# Interface mutations in a minibinder against Deferribacter acylphosphatase

Target acylphosphatase sequence: MYKRLHAVVFGKVQGVGYRAFIYDKALSLGLKGFVKNLPDGTVEIEAEGDEIYLFQLLDKAKKGTPLTNVTNVDFKIYDDLKGYTTFKIAY

Starting 92-residue minibinder sequence: SEEELKRNLKRIKELKKEAKEVYDEVKEILIALGAKKSLRKLKKAYKLVMKMAKVFPPKQAVKLLEHFVKYLKRLRKKFQKRLDRGEGGDEQ

Structure prediction before any mutation:
Amino acid sequence: MYKRLHAVVFGKVQGVGYRAFIYDKALSLGLKGFVKNLPDGTVEIEAEGDEIYLFQLLDKAKKGTPLTNVTNVDFKIYDDLKGYTTFKIAY
Amino acid sequence: SEEELKRNLKRIKELKKEAKEVYDEVKEILIALGAKKSLRKLKKAYKLVMKMAKVFPPKQAVKLLEHFVKYLKRLRKKFQKRLDRGEGGDEQ
């Protein structure tokens, strides 16, 4: 069913193309929401869609790319939706 | 803490067992419905989540598996209702 994923990604994840990677994966999975750098060096992801595609996005978020080093992903899945209509790289 | 790690590892074992039990039930329902596409999607989801549980830290693996067990139970309820109504084939 439609759920909301909120995640904070730790590691070498800013300035290395990680947000673009998440953006591309979220679009391919039909998910709506955003990905954004946080001031503490982490990356915030919020994504809404079918729960199975949220699991797939989480998998990609943990794996990252060769240029990244993801050490942890802290996440929650919620029943309440904020109603995003697009997926954006936010600032 | 070492106690938190032990609790999480024990909880992971319990959740994997519960996930397998519900997964097997959903498979049988999908087989009875003749829902081949849904069965294929279920098998891929199960395989993916079990792989993720191996690489996530124990605390996050518990959260992942808890959400997955709930997901499987929702699928069981959904497809059991279809079976009870006499629906069949790959209509969905």

The site spans a helix and neighboring strands of the target. Target F55, L58, F75 and I77 form a hydrophobic patch, bordered by charged target residues including K3, E51, D59, K62 and D74. The binder covers it with helix 2, helix 3 and their connecting loop.

All structures and binding effects are computed rather than measured, and may be mistaken. Each candidate is built on and compared with the baseline, the best design so far. Residues belong to the binder unless marked as the target's.

## 1. F56Y, Q60A and R74Y

Benchmarked against the starting design, the F56Y/Q60A/R74Y candidate ranks far lower for predicted binding. Originally, loop residue F56 rests against target K62 and F75, while in helix 3, Q60 grazes a target strand and R74 forms a salt bridge with target E51. The candidate has no reliable bound model, and the three effects cannot be separated.

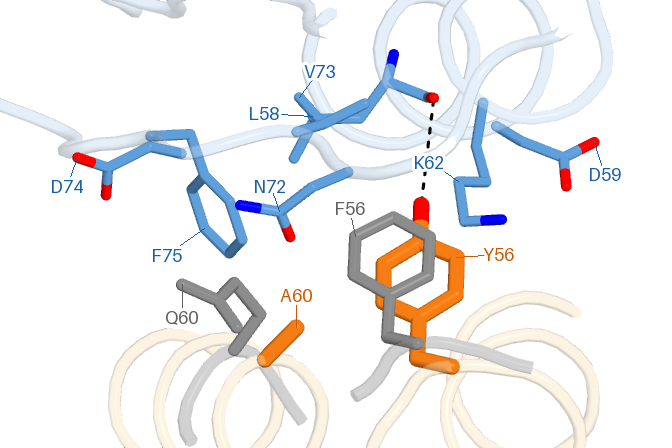
F56Y and Q60A beside target L58, D59, K62 and N72 through F75, with old side chains gray, new ones orange and target residues blue. In every panel, a dashed line is a polar contact in that particular model; the discussion ignores those that don't recur across predictions.

## 2. F56L

Incorporating F56L is expected to reduce affinity sharply. Leucine keeps this loop position hydrophobic, yet no convincing complex emerges. Target F75 and the aliphatic stem of target K62 probably need the broader surface of a ring.

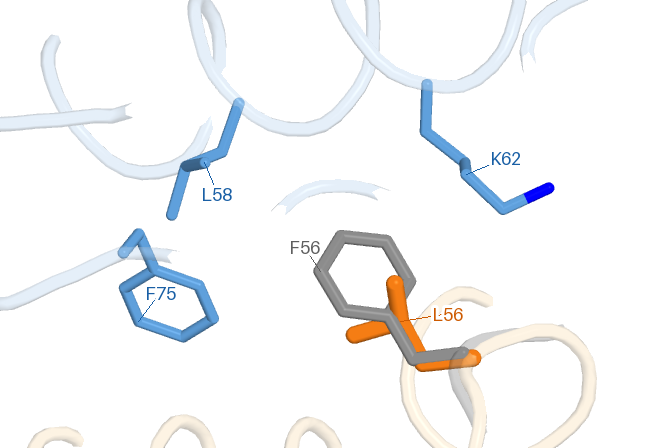
F56L overlaid on the baseline pose, near target L58, K62 and F75.

## 3. P57K

P57K, in the loop, favors predicted binding and becomes the baseline. Proline only brushes target N72, whereas lysine packs against it. Nearby Q60 also gains packing with target V73 and a hydrogen bond to target D74, suggesting that a less constrained loop settles better along the strand.

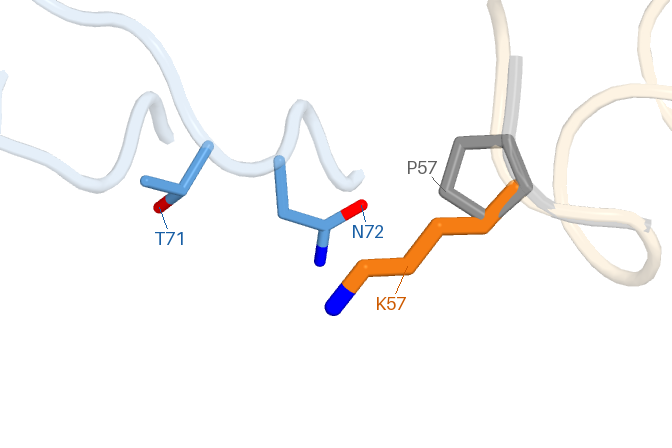
P57K beside target T71 and N72.

## 4. K36E, Q60R and H67Q

Together, K36E, Q60R and H67Q are predicted to weaken binding greatly. In the baseline, K36 of helix 2 makes no lasting contact, Q60 hydrogen-bonds to target D74 and the target F75 backbone, and H67 of helix 3 meets target F55 and I77. The candidate cannot be placed confidently. Arginine may fit the strand poorly, although its effect is not isolated.

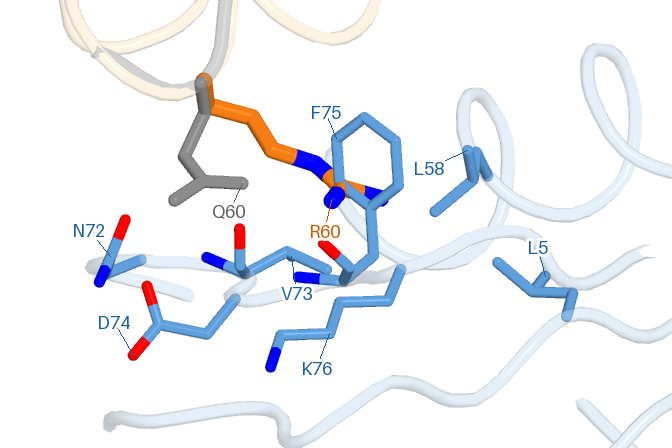
Q60R overlaid on the baseline pose, near target L5, L58 and N72 through K76.

## 5. V49M, F56W and K57P

Carrying V49M, F56W and K57P, the binder is essentially unchanged in predicted binding, so the baseline stands. M49 in helix 2 keeps valine's contact with target F55. W56 retains target L58, K62 and F75 and adds target V73, while restoring proline gives up the packing on target N72. L64 and Y71 also lose target F55. Gains and losses may cancel.

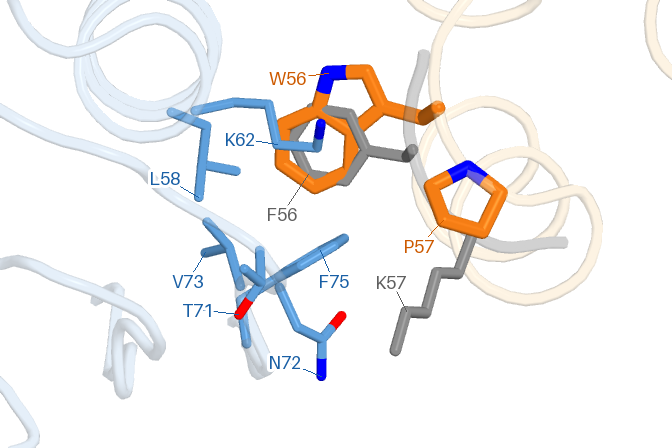
F56W and K57P with target L58, K62, T71, N72, V73 and F75.

## 6. L64K

Against the baseline, L64K ranks far lower for predicted binding. L64, in helix 3, lies against target F55. Lysine yields no dependable pose, plausibly because burying a charge in this hydrophobic patch is costly.

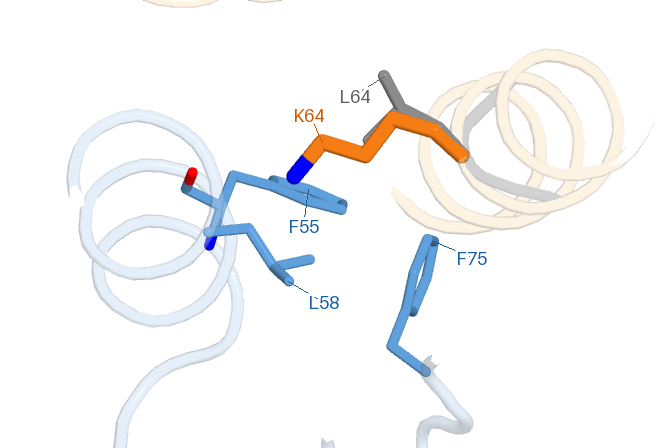
L64K overlaid on the baseline pose, near target F55, L58 and F75.

## 7. K63Y

Introducing K63Y in helix 3 is expected to reduce affinity. Tyrosine keeps lysine's contact with target F75, adds target K76 and I77, and hydrogen-bonds to the latter's backbone, while Q60 loses target V73. These mostly richer contacts do not explain the decline.

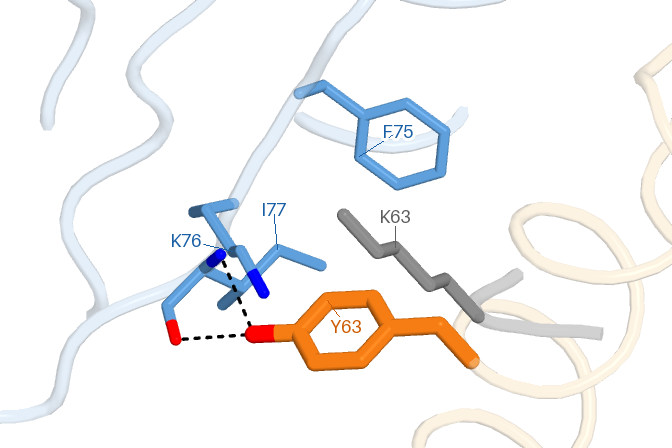
K63Y beside target F75, K76 and I77.

## 8. V55E

V55E, in helix 2, has a roughly neutral influence on predicted binding and is not retained. Valine scarcely reaches target K62, and glutamate sits near the similarly charged target D59. Solvent at the interface edge may soften the repulsion.

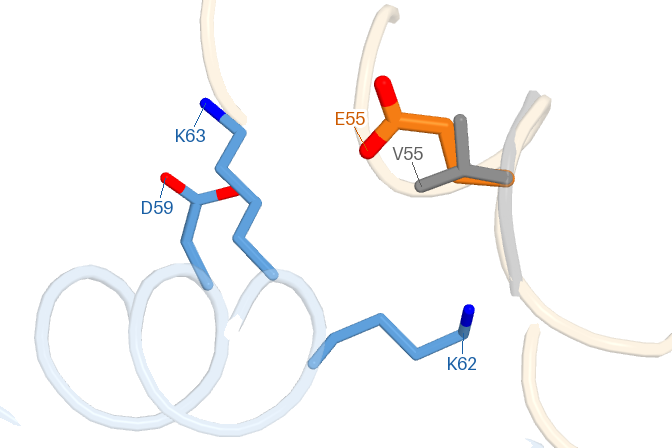
V55E beside target D59, K62 and K63.

## 9. M52K, L64Y and Y71W

Combining M52K, L64Y and Y71W is predicted to weaken binding severely. All three original residues touch target F55. M52 in helix 2 also reaches target L58 and D59, and Y71 in helix 3 reaches target E51 and I52. No reliable complex results, perhaps because a new charge and two larger side chains disrupt this shared packing.

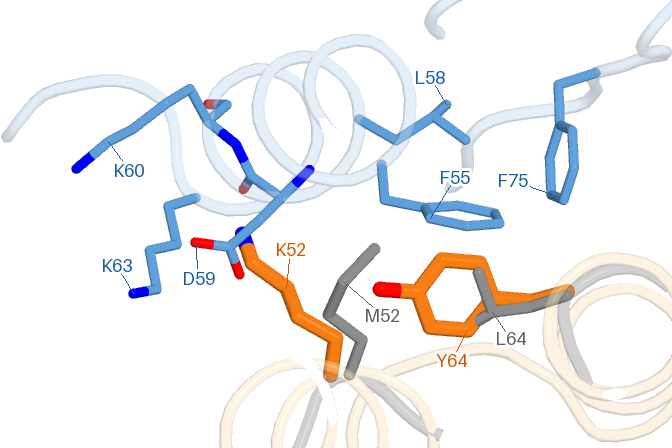
M52K and L64Y overlaid on the baseline pose, near target F55, L58, D59 and F75.

## 10. V55W

With V55W, the binder is impaired in predicted binding relative to the baseline. Despite its size, tryptophan only skims target D59 and K62, while Q60 loses target V73 and Y71 loses target F55. Bulk at this edge may shift the binder without adding useful packing.

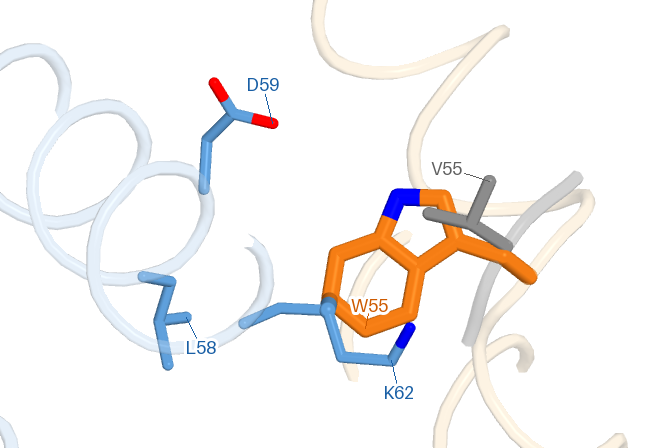
V55W beside target L58, D59 and K62.

## 11. K51E, Q60T and Y71D

The K51E/Q60T/Y71D candidate ranks far below the baseline for predicted binding. K51E in helix 2 could relieve repulsion from target K63. However, threonine may be too short for Q60's hydrogen bonds, and aspartate replaces a packed ring with a negative charge near target E51. Without a trustworthy pose, the cause remains unresolved.

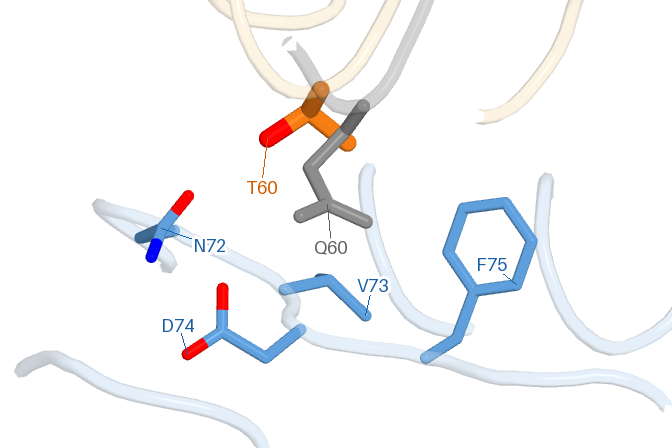
Q60T beside target N72, V73, D74 and F75.

## 12. L48F, Y71F and R74A

Incorporating L48F, Y71F and R74A is expected to cut affinity steeply. L48 in helix 2 lies against target Q56 and D59, where a ring may be crowded. Near target E51, the other mutations remove Y71's hydroxyl and R74's salt bridge. The bound arrangement is uncertain, and any of these could contribute.

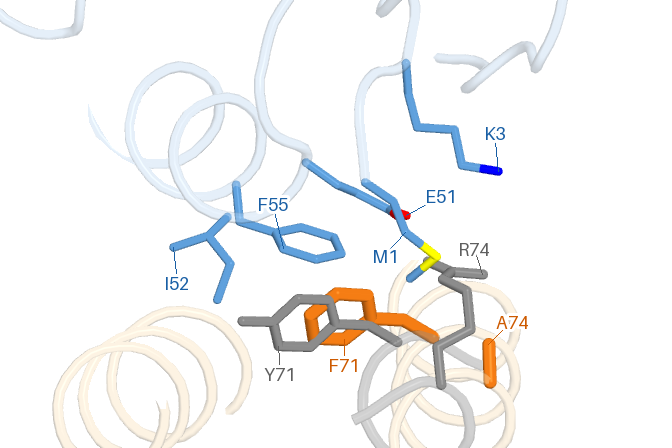
Y71F and R74A with target M1, K3, E51, I52 and F55.

## 13. M52L

M52L disfavors binding in the prediction. Methionine spans target F55, L58 and D59, whereas the shorter, branched leucine retains only the last. Q60 and Y71 also lose contacts. A new salt bridge from K51 to target D59 and packing of F56 on target V73 apparently fail to compensate.

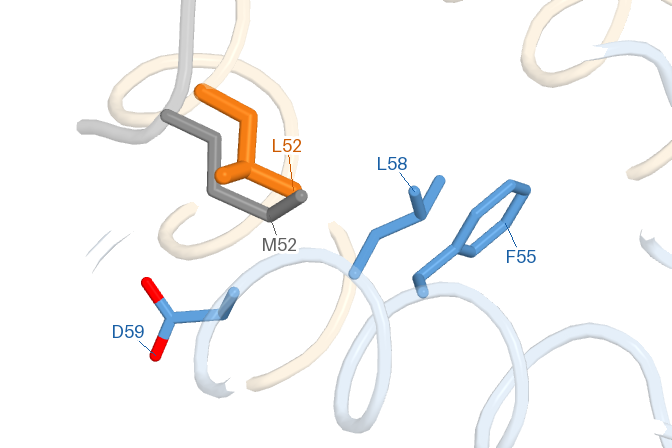
M52L beside target F55, L58 and D59.

## 14. Q60L

Q60L is predicted to weaken binding greatly. Leucine preserves the packing against target V73 and F75 but cannot hydrogen-bond to target D74 or the target F75 backbone. This suggests that the strand prefers a polar amide to a hydrocarbon of similar size.

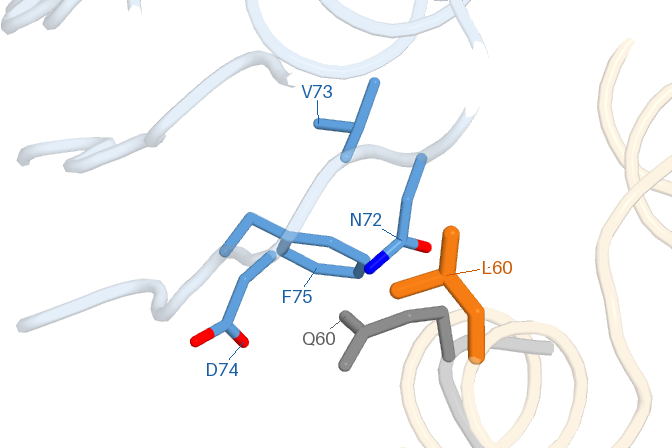
Q60L beside target N72, V73, D74 and F75.

## 15. M52R

Carrying M52R, the binder is severely impaired in predicted binding. Arginine could in principle pair with target D59, but no credible complex is obtained. Its charge is probably ill suited to the space methionine fills beside target F55 and L58.

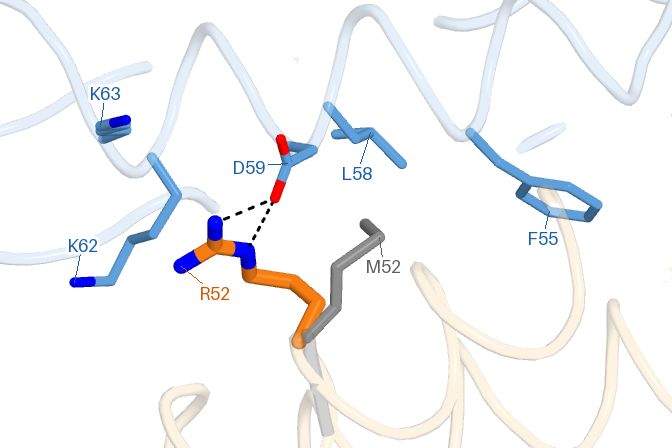
M52R with target F55, L58, D59, K62 and K63.

## 16. L48I, L64F and Y71W

Benchmarked against the baseline, L48I/L64F/Y71W ranks far lower for predicted binding. The original side chains line the target helix, L48 at target Q56 and D59, and both L64 and Y71 at target F55. The replacements are hydrophobic yet give no assured pose, suggesting that shape matters at one or more of these positions.

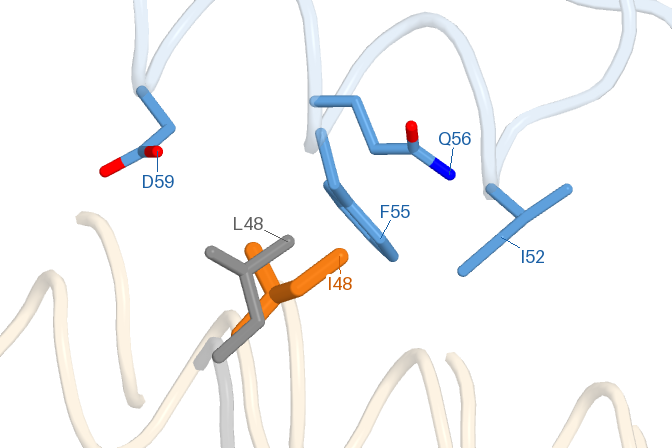
L48I beside target I52, F55, Q56 and D59.

## 17. V55T, H67Q and R74Q

Incorporating V55T, H67Q and R74Q is expected to boost affinity, and all three are carried forward. T55, like valine, hardly meets target K62. Q67 keeps histidine's packing on target F55 and I77 and adds a hydrogen bond to target E51. Q74 gives up the salt bridge to that glutamate but replaces repulsion from target K3 with a hydrogen bond.

Better polar pairing may outweigh the loss of Q60's bond to target D74 and Y71's contact with target I52, although no single mutation can be credited.

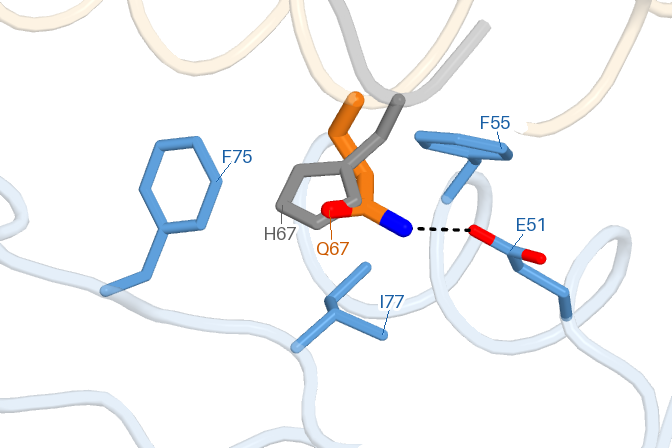
H67Q beside target E51, F55, F75 and I77.

## The best design and what the target favors

Candidate 17 is the overall best. It carries V55T, P57K, H67Q and R74Q, has a confidently modelled interface, and ranks far above the starting design for predicted binding.

Final sequence: SEEELKRNLKRIKELKKEAKEVYDEVKEILIALGAKKSLRKLKKAYKLVMKMAKTFKPKQAVKLLEQFVKYLKQLRKKFQKRLDRGEGGDEQ

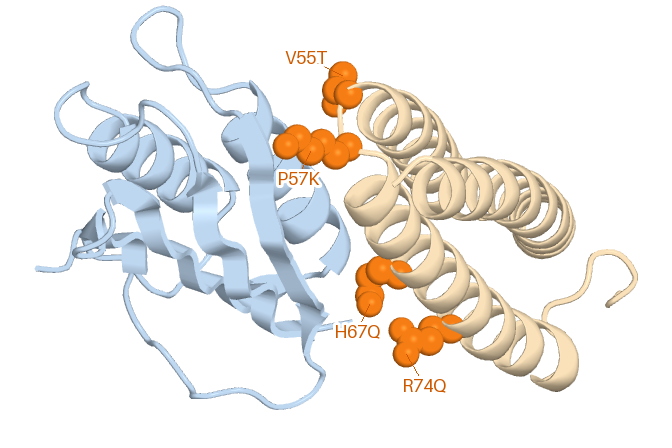
The final complex, with the target pale blue, the binder pale orange and side chains that differ from the start as orange spheres.

The predictions favor a closely fitted hydrophobic center, with L48, V49, L64, F68 and Y71 around target F55, and M52 and F56 against target L58. Position 52 does best with long, flexible, uncharged methionine. Position 56 appears to need an aromatic ring, with tryptophan tolerated in one combination.

Around this center, they favor polar side chains: lysine at 57 beside target N72, glutamine at 60 and lysine at 63 along the same strand, and, as tested together with T55, glutamines at 67 and 74 facing target E51 and K3. They argue against positive charge at 52 or 64, leucine at 52, 56 or 60, and bulky aromatics at 55 or 63.